# Editing a minibinder against a bacterial anti-anti-sigma factor

The target is a bacterial anti-anti-sigma factor.

Target sequence: MNKITVARVSGYDAAITRAANADVHVIGAEGELDERAVTALGDEIVGLACAGKQNIVLDLSAVFHLDYRAVRLLAARAAFLRQGGGDLKLCGLSNYLKAIVRASGLWDRFDIHEDVESAASAFAFDRLLE

Starting binder: MKYFIVIPNLSEEDAKEIIALLKEDAELVELDETDTSTIYSFKAPVKVDGKDAELYIQIEIYEEDGERKGKLYAQITELQ

The predicted pose of the binder on its target:
Amino acid sequence: MNKITVARVSGYDAAITRAANADVHVIGAEGELDERAVTALGDEIVGLACAGKQNIVLDLSAVFHLDYRAVRLLAARAAFLRQGGGDLKLCGLSNYLKAIVRASGLWDRFDIHEDVESAASAFAFDRLLE
Amino acid sequence: MKYFIVIPNLSEEDAKEIIALLKEDAELVELDETDTSTIYSFKAPVKVDGKDAELYIQIEIYEEDGERKGKLYAQITELQ
Repeated sequence: MNKITVARVSGYDAAITRAANADVHVIGAEGELDERAVTALGDEIVGLACAGKQNIVLDLSAVFHLDYRAVRLLAARAAFLRQGGGDLKLCGLSNYLKAIVRASGLWDRFDIHEDVESAASAFAFDRLLE
Repeated sequence: MKYFIVIPNLSEEDAKEIIALLKEDAELVELDETDTSTIYSFKAPVKVDGKDAELYIQIEIYEEDGERKGKLYAQITELQ
């Protein structure tokens, strides 16, 4: 069967980083998360993963609106963390934000908790089940 | 061991070329599409120093300030 060779793309900078450790890291967002904001957040999430911080809690308690079209972009970066053995756990969602995530059809792509403590504790529980 | 590959600034053309290559040799496991962005998520088995590993790669084509651009984030995780 065919094999994949990761090739350097000519004319672009590329970085290769080794990561060794996974503490829980909390990102607090606020205001409105449109596609641009979620894209930037996703880039930050990948950067944290590259620095060894793969267990991330996204605290949405100060977010009053999330563009439903952006939920899929956030789900993609959550999948990135999960594939690496971590996760992006969400918390602090108002009932309005929960309705947006459900309406997007993507509720099941996230692990959603009530608050930061519950989400962070879930990482410890996940490690015990390994 | 885990390795990351980051290419934060690709042209749209180069991103599409990489996607075309991966469609031949890797499994497309998710396609996440919005009005302005598309993320292709691929998986493939690879070898790193003779050991089995999995490549997981996300290639994004997106619009920023009227310009279409690409970026690539990937990780390689050794299988145990």

All structures and binding effects here are computed predictions, not measurements.

## Trial 1: V46T, L55A, A74Y

Q: In the binder, Leu55 rests against target Val6, Ala74 grazes target Phe80, and Val46 has no lasting contact. What is the expected outcome of V46T, L55A and A74Y?

A: Probably diminished binding. The variant has no reliable placement on the target. Changing side-chain sizes may disturb the binder's sheet, but no single edit can be blamed. The starting design stays.

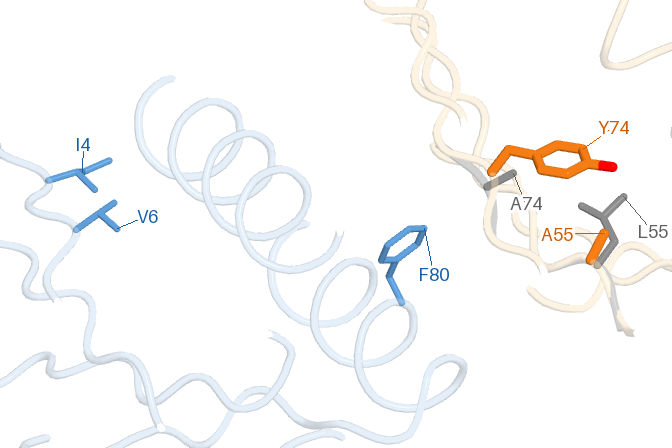
A74Y and L55A with target Ile4, Val6 and Phe80; old side chains are gray, new ones orange and target residues blue. Dashes in these pictures mark polar contacts in a single prediction; only those that persist from model to model count as bonds in the text.

## Trial 2: I5F, E24F, Q75K

Q: Binder Ile5 touches target Val6, Gln75 lies against target Phe80 and hydrogen-bonds to its backbone, and Glu24 is off the interface. What happens if we go with I5F, E24F and Q75K?

A: Predicted binding weakens, so the starting design stays. The docking is too uncertain to show why.

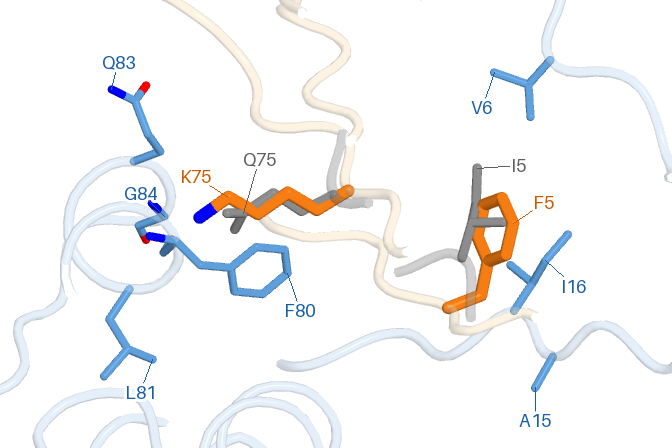
I5F and Q75K, overlaid on the earlier pose, near target Val6, Phe80 and Gln83.

## Trial 3: K2A, I7V, D25E

Q: Binder Lys2 hydrogen-bonds to target Gln54 and the Gly84 backbone, while Ile7 and Asp25 make no lasting contact. Should K2A, I7V and D25E be avoided?

A: No, they greatly boost predicted binding and are kept. None of the new residues holds the target, but the binder shifts and its Gln75 reaches target Gln83. The lysine's bonds appear dispensable, though the contacts do not explain so large a gain.

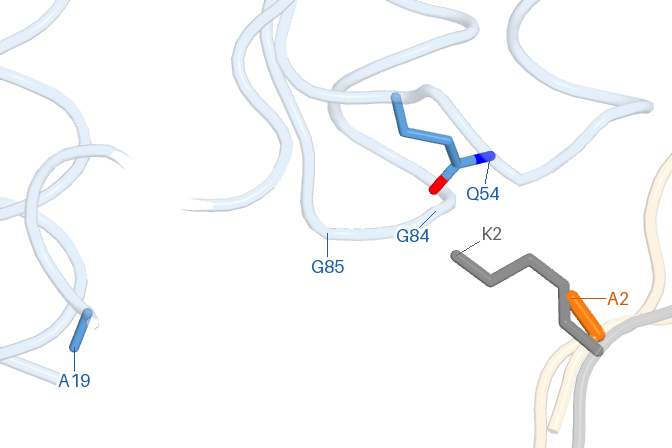
K2A near target Gln54 and Gly84.

## Trial 4: Q75V

Q: Binder Gln75 lies against target Phe80 and Gln83 and bonds to the Phe80 backbone. Consider Q75V. Does it raise, lower or preserve binding?

A: It raises predicted binding greatly and is kept. Valine gives up the hydrogen bond but touches target Phe80, Gln83 and Gly84, while binder Phe4 gains contact with target Gln54. A compact, nonpolar side chain that favors strands probably suits this aromatic patch better than a flexible amide.

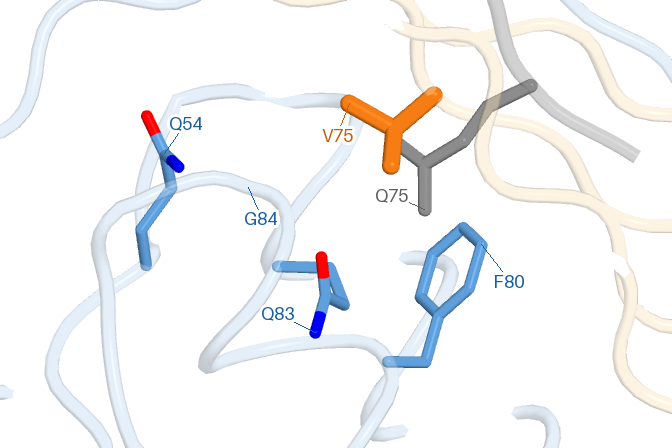
Q75V with target Gln54, Phe80, Gln83 and Gly84.

## Trial 5: F4Y, T34A

Q: Binder Phe4 touches target Ala19, Ala49, Cys50, Gln54 and Phe80, with a backbone bond to Thr17. Binder Thr34 hydrogen-bonds to target Glu35 and touches Arg72 and Leu73. What happens in the F4Y, T34A variant?

A: Binding likely goes up, and both edits are kept. The pose shifts: Tyr4 leaves target Thr17 and Ala19, retains Ala49, Cys50 and Phe80, and hydrogen-bonds to Gln54. Ala34 rests on target Leu73, and binder Ser37 gains a backbone bond to target Glu35. Either the added hydroxyl or the resettled loop could be responsible.

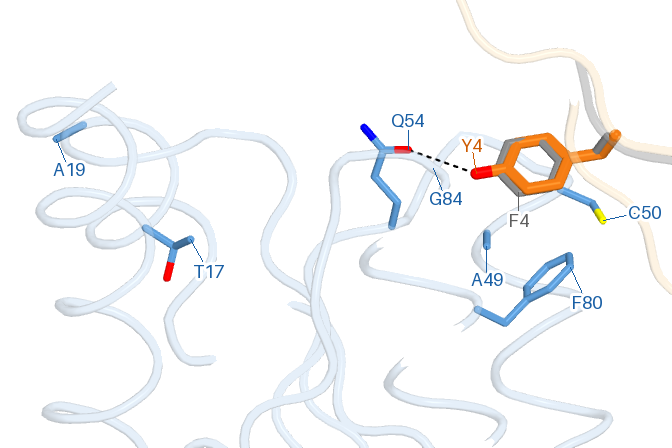
F4Y with target Ala49, Cys50, Gln54 and Phe80.

## Trial 6: E30R, K43N, E54Y, A74S

Q: Binder Glu30 forms a salt bridge with target Arg109, Lys43 and Glu54 graze target Gln83, and Ala74 grazes target Phe80. What is the expected outcome of E30R, K43N, E54Y and A74S?

A: Probably much diminished binding, and the edits are dropped. The binder docks differently, with Ser74 bonded to target Tyr96 and the other new residues out of contact. Reversing the charge that faced Arg109 is a plausible cause.

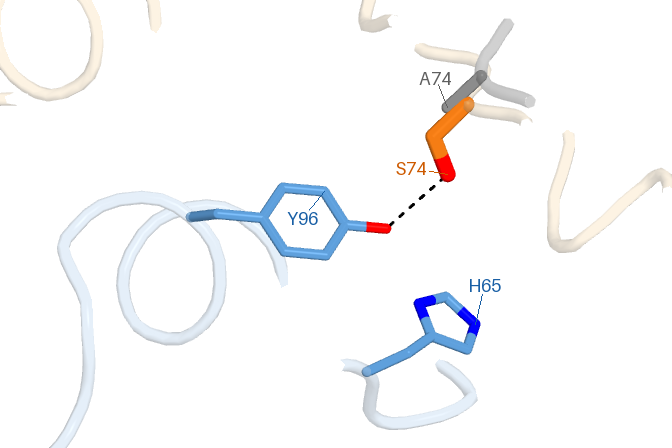
A74S near target His65 and Tyr96, with the old binder overlaid on the new pose.

## Trial 7: E30D, K71Y

Q: Binder Glu30 pairs with target Arg109, and Lys71 with target Asp43, though it also sits near positive Arg77. What happens if we go with E30D and K71Y?

A: Predicted binding gets much weaker, so neither is kept. In a shifted pose, Asp30 scarcely reaches Arg109, Tyr71 loses contact, and binder Asp32 trades target Arg109 for Arg72. The lost salt bridges suggest that reach matters along with charge.

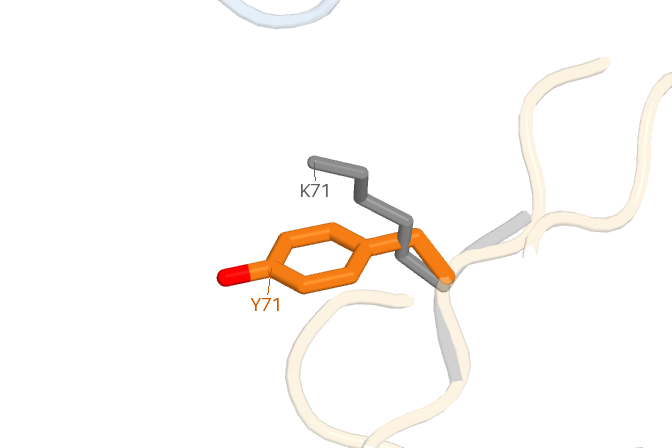
K71Y, with the old binder overlaid on the new pose and no target residue close enough to draw.

## Trial 8: Y73W

Q: Binder Tyr73 lies against target Val46, Arg77 and Phe80 and hydrogen-bonds to Asp43. Should Y73W be avoided?

A: Yes, predicted binding drops, and tyrosine stays. Tryptophan touches the same neighbors but loses the bond to Asp43. A larger ring apparently cannot replace a well-placed hydroxyl.

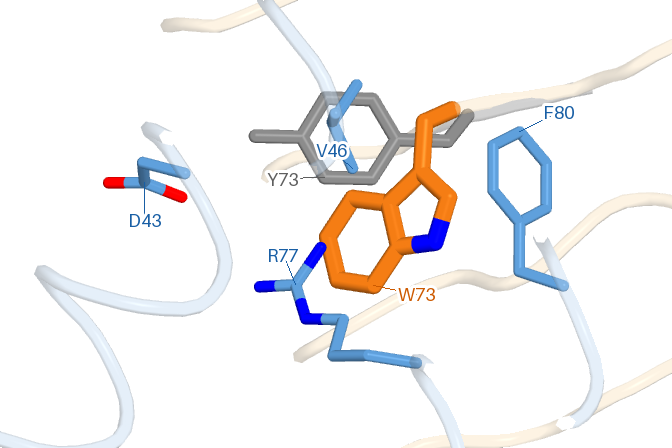
Y73W with target Asp43, Val46, Arg77 and Phe80.

## Trial 9: Y4M, A34G, S37N

Q: Binder Tyr4 bonds to target Gln54, Ala34 and Ser37 touch target Leu73, and Ser37 also bonds to target Glu35. Consider Y4M, A34G and S37N. Do they raise, lower or preserve binding?

A: They lower predicted binding and are dropped. Met4 keeps the nonpolar contacts and makes a backbone bond to target Thr17, but loses the Gln54 bond. Gly34 hardly reaches Leu73, and Asn37 swaps a side-chain bond to Glu35 for one to target Thr39. Glycine may also loosen the loop.

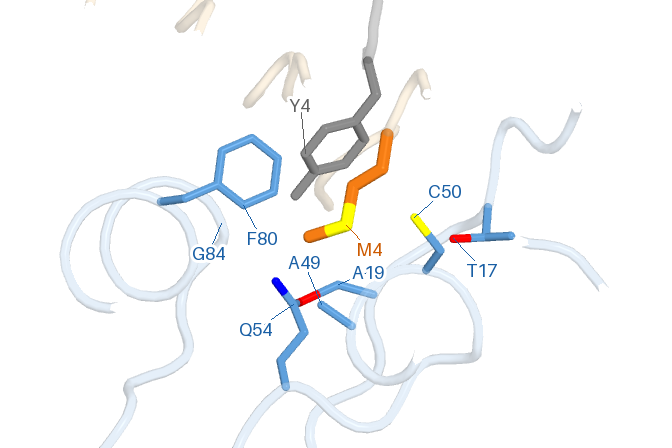
Y4M with target Thr17, Ala49, Cys50, Gln54 and Phe80.

## Trial 10: A2I, D35A, S37D, V75F

Q: Binder Ala2 grazes target Gly84, Asp35 pairs with target Arg69, Ser37 bonds to target Glu35, and Val75 touches target Phe80 and Gln83. What happens in the A2I, D35A, S37D, V75F variant?

A: Binding likely goes down, and the edits are dropped. Ile2 and Phe75 both reach Gly84, but Ala35 loses the salt bridge and Asp37 brings negative charge beside Glu35. The electrostatic costs may outweigh the extra packing.

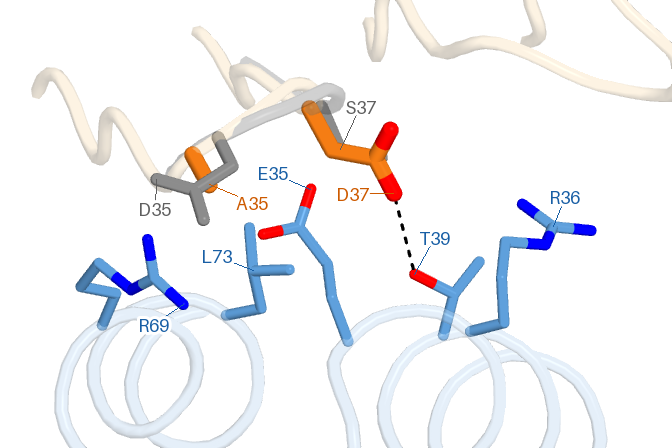
S37D and D35A with target Glu35, Thr39, Arg69 and Leu73.

## Trial 11: Y4H, Y73Q

Q: Binder Tyr4 and Tyr73 both touch target Phe80, bonding to target Gln54 and Asp43 respectively. What is the expected outcome of Y4H and Y73Q?

A: Probably much diminished binding, so both tyrosines stay. Both hydrogen bonds vanish, and Gln73 also loses target Arg77. These smaller, polar side chains seem unable to cover the nonpolar patch while reaching its polar rim.

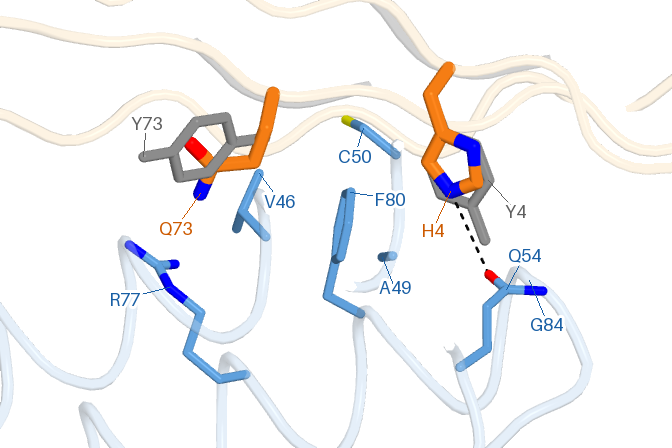
Y4H and Y73Q with target Val46, Cys50, Gln54, Arg77 and Phe80.

## Trial 12: E30W, D32W, K43I, T77L

Q: Binder Glu30 and Asp32 pair with target Arg109, and Asp32 also touches target Arg72. Binder Lys43 and Thr77 graze target Gln83. What happens if we go with E30W, D32W, K43I and T77L?

A: Predicted binding gets much weaker, and the edits are dropped. Trp30 leans on Arg109, but the salt bridges are gone and Trp32, Ile43 and Leu77 only skim the target. Binder Ser37 and Ile39 lose contacts too. The arginines probably need acids more than bulk.

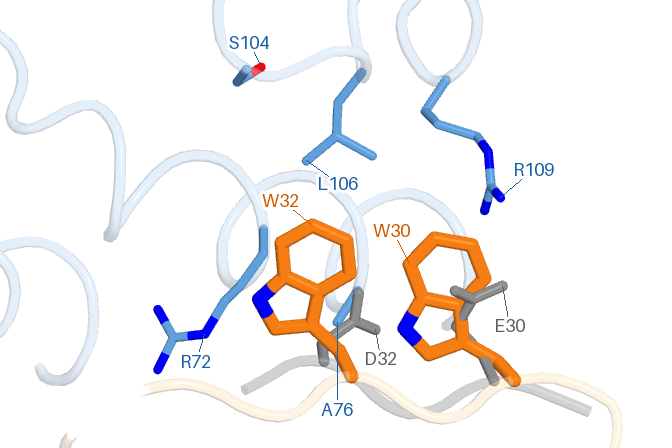
D32W and E30W with target Arg72, Leu106 and Arg109.

## Trial 13: E25N, D35P, Y56F, I59V

Q: Binder Asp35 pairs with target Arg69 but sits near acidic Glu35 and Asp67. Binder Tyr56 touches target Phe80 and Gln83, while Glu25 and Ile59 make no lasting contact. Should E25N, D35P, Y56F and I59V be avoided?

A: No, they boost predicted binding and are kept. Pro35 rests against Glu35 and Arg69, Phe56 retains the tyrosine's contacts, and Asn25 and Val59 stay off the interface. Proline sacrifices the salt bridge but may relieve repulsion and stiffen the loop. Alanine here belonged to a losing variant, and neither substitution is tested alone.

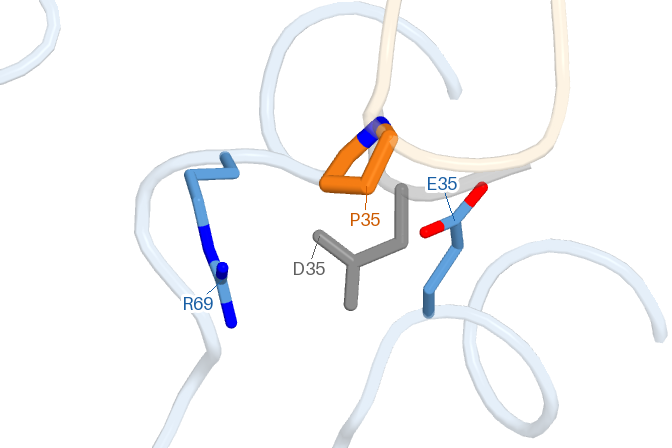
D35P with target Glu35 and Arg69.

## Trial 14: V6Y, L10I

Q: Binder Val6 grazes target Cys50, and Leu10 has no lasting contact. Consider V6Y and L10I. Do they raise, lower or preserve binding?

A: They lower predicted binding sharply and are dropped. Tyr6 only brushes target Asp43 and Cys50, and Ile10 stays clear. The contacts do not explain the loss.

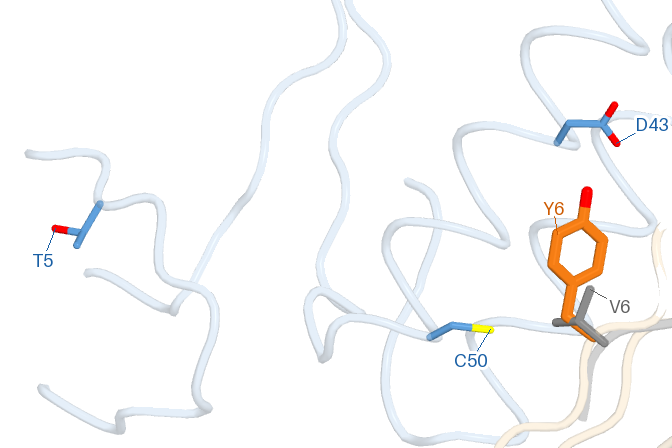
V6Y with target Thr5, Asp43 and Cys50.

## Trial 15: L10V

Q: Binder Leu10 sits in a loop without a lasting target contact. What happens in the L10V variant?

A: Binding likely stays put, and the best design so far is unchanged. Val10 touches target Tyr12, apparently to little effect.

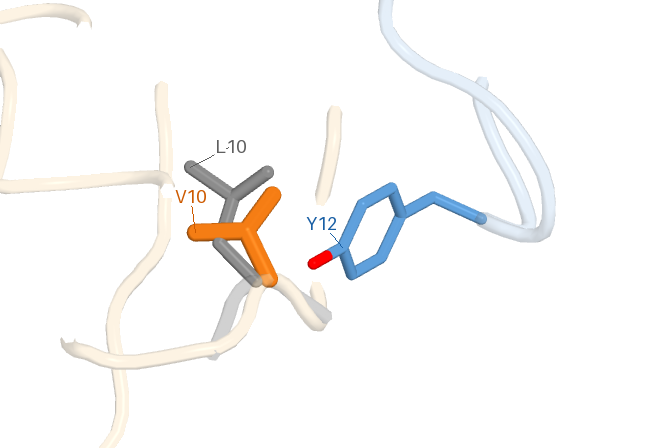
L10V beside target Tyr12, with the old binder overlaid on the new pose.

## Trial 16: L31N, D32N, K43L, Y73R

Q: Binder Asp32 pairs with target Arg72 and Arg109, and Tyr73 bonds to target Asp43 beside Arg77. Binder Leu31 and Lys43 graze target Arg72 and Gln83 respectively. What is the expected outcome of L31N, D32N, K43L and Y73R?

A: Probably much diminished binding, and the edits are dropped. No dependable pose emerges. Neutralizing Asp32 and putting an arginine near target Arg77 are both plausible causes.

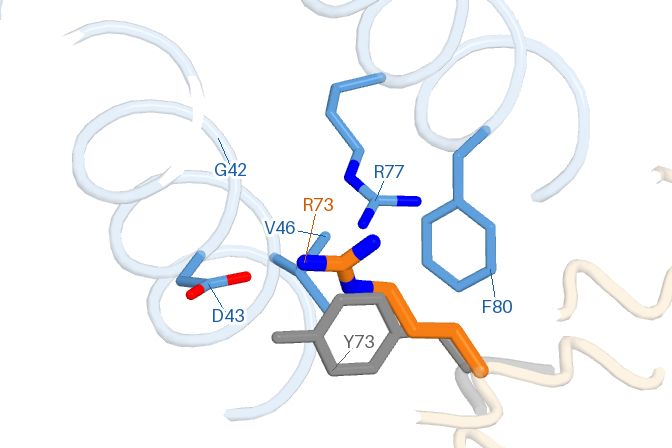
Y73R, overlaid on the earlier pose, with target Asp43, Val46, Arg77 and Phe80.

## Trial 17: Y4F, E33I, E54S, E60R

Q: Binder Tyr4 bonds to target Gln54, and Glu60 pairs with target Arg77 near Asp43. Binder Glu33 grazes target Arg69 and Arg72, and Glu54 grazes target Gln83. What happens if we go with Y4F, E33I, E54S and E60R?

A: Predicted binding gets much weaker, and the edits are dropped. Phe4 loses the Gln54 bond, Ser54 loses contact, and Ile33 makes a backbone bond to Arg72. Arg60 turns to target Thr39 and Leu73, abandoning Arg77. That charge reversal is a likely contributor.

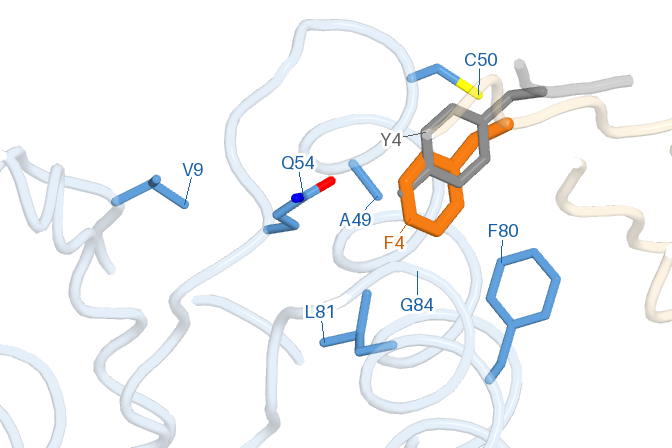
Y4F with target Ala49, Cys50, Gln54, Phe80 and Gly84.

## The final design

The overall best comes from trial 13 and accumulates the edits of trials 3, 4, 5 and 13. It is predicted to bind far better than the start, with a confidently modelled interface.

Final binder: MAYYIVVPNLSEEDAKEIIALLKENAELVELDEAPTSTIYSFKAPVKVDGKDAELFIQVEIYEEDGERKGKLYAVITELQ

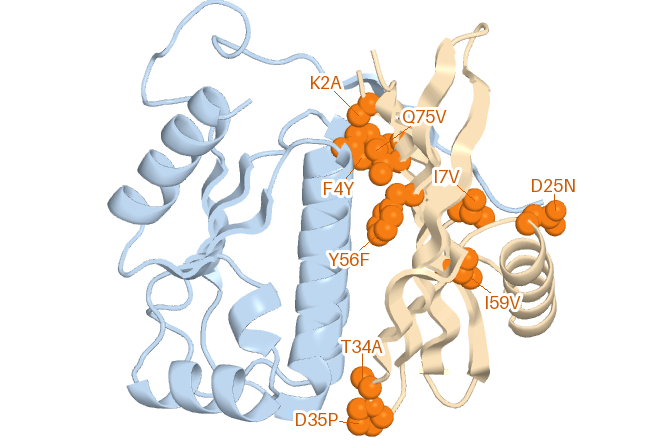
The final complex, with the target pale blue, the binder pale orange and side chains that differ from the start as orange spheres.

## What this target wants

The predictions favor a binder sheet that covers target Phe80 and its neighbors with Tyr4, Phe56, Gln58, Tyr73 and Val75. Single edits give the clearest evidence: valine beats glutamine at 75, and tyrosine beats tryptophan at 73, probably by bonding to target Asp43. Tyr4 similarly combines packing with a bond to target Gln54.

Around this patch, the predictions favor complementary charges: binder Glu30 and Asp32 for target Arg109 and Arg72, Glu60 for target Arg77, and Lys71 for target Asp43. Near target Glu35 and Leu73, they favor compact, uncharged binder residues, namely Ala34, Pro35, Thr36 and Ser37, with Ile39 supplying nonpolar contact.

They disfavor shortening, neutralizing or reversing those charged side chains, adding an acid beside target Glu35, replacing the tyrosines at 4 and 73, and adding bulk at the margins. Most of these warnings come from combined edits, so each individual one is tentative.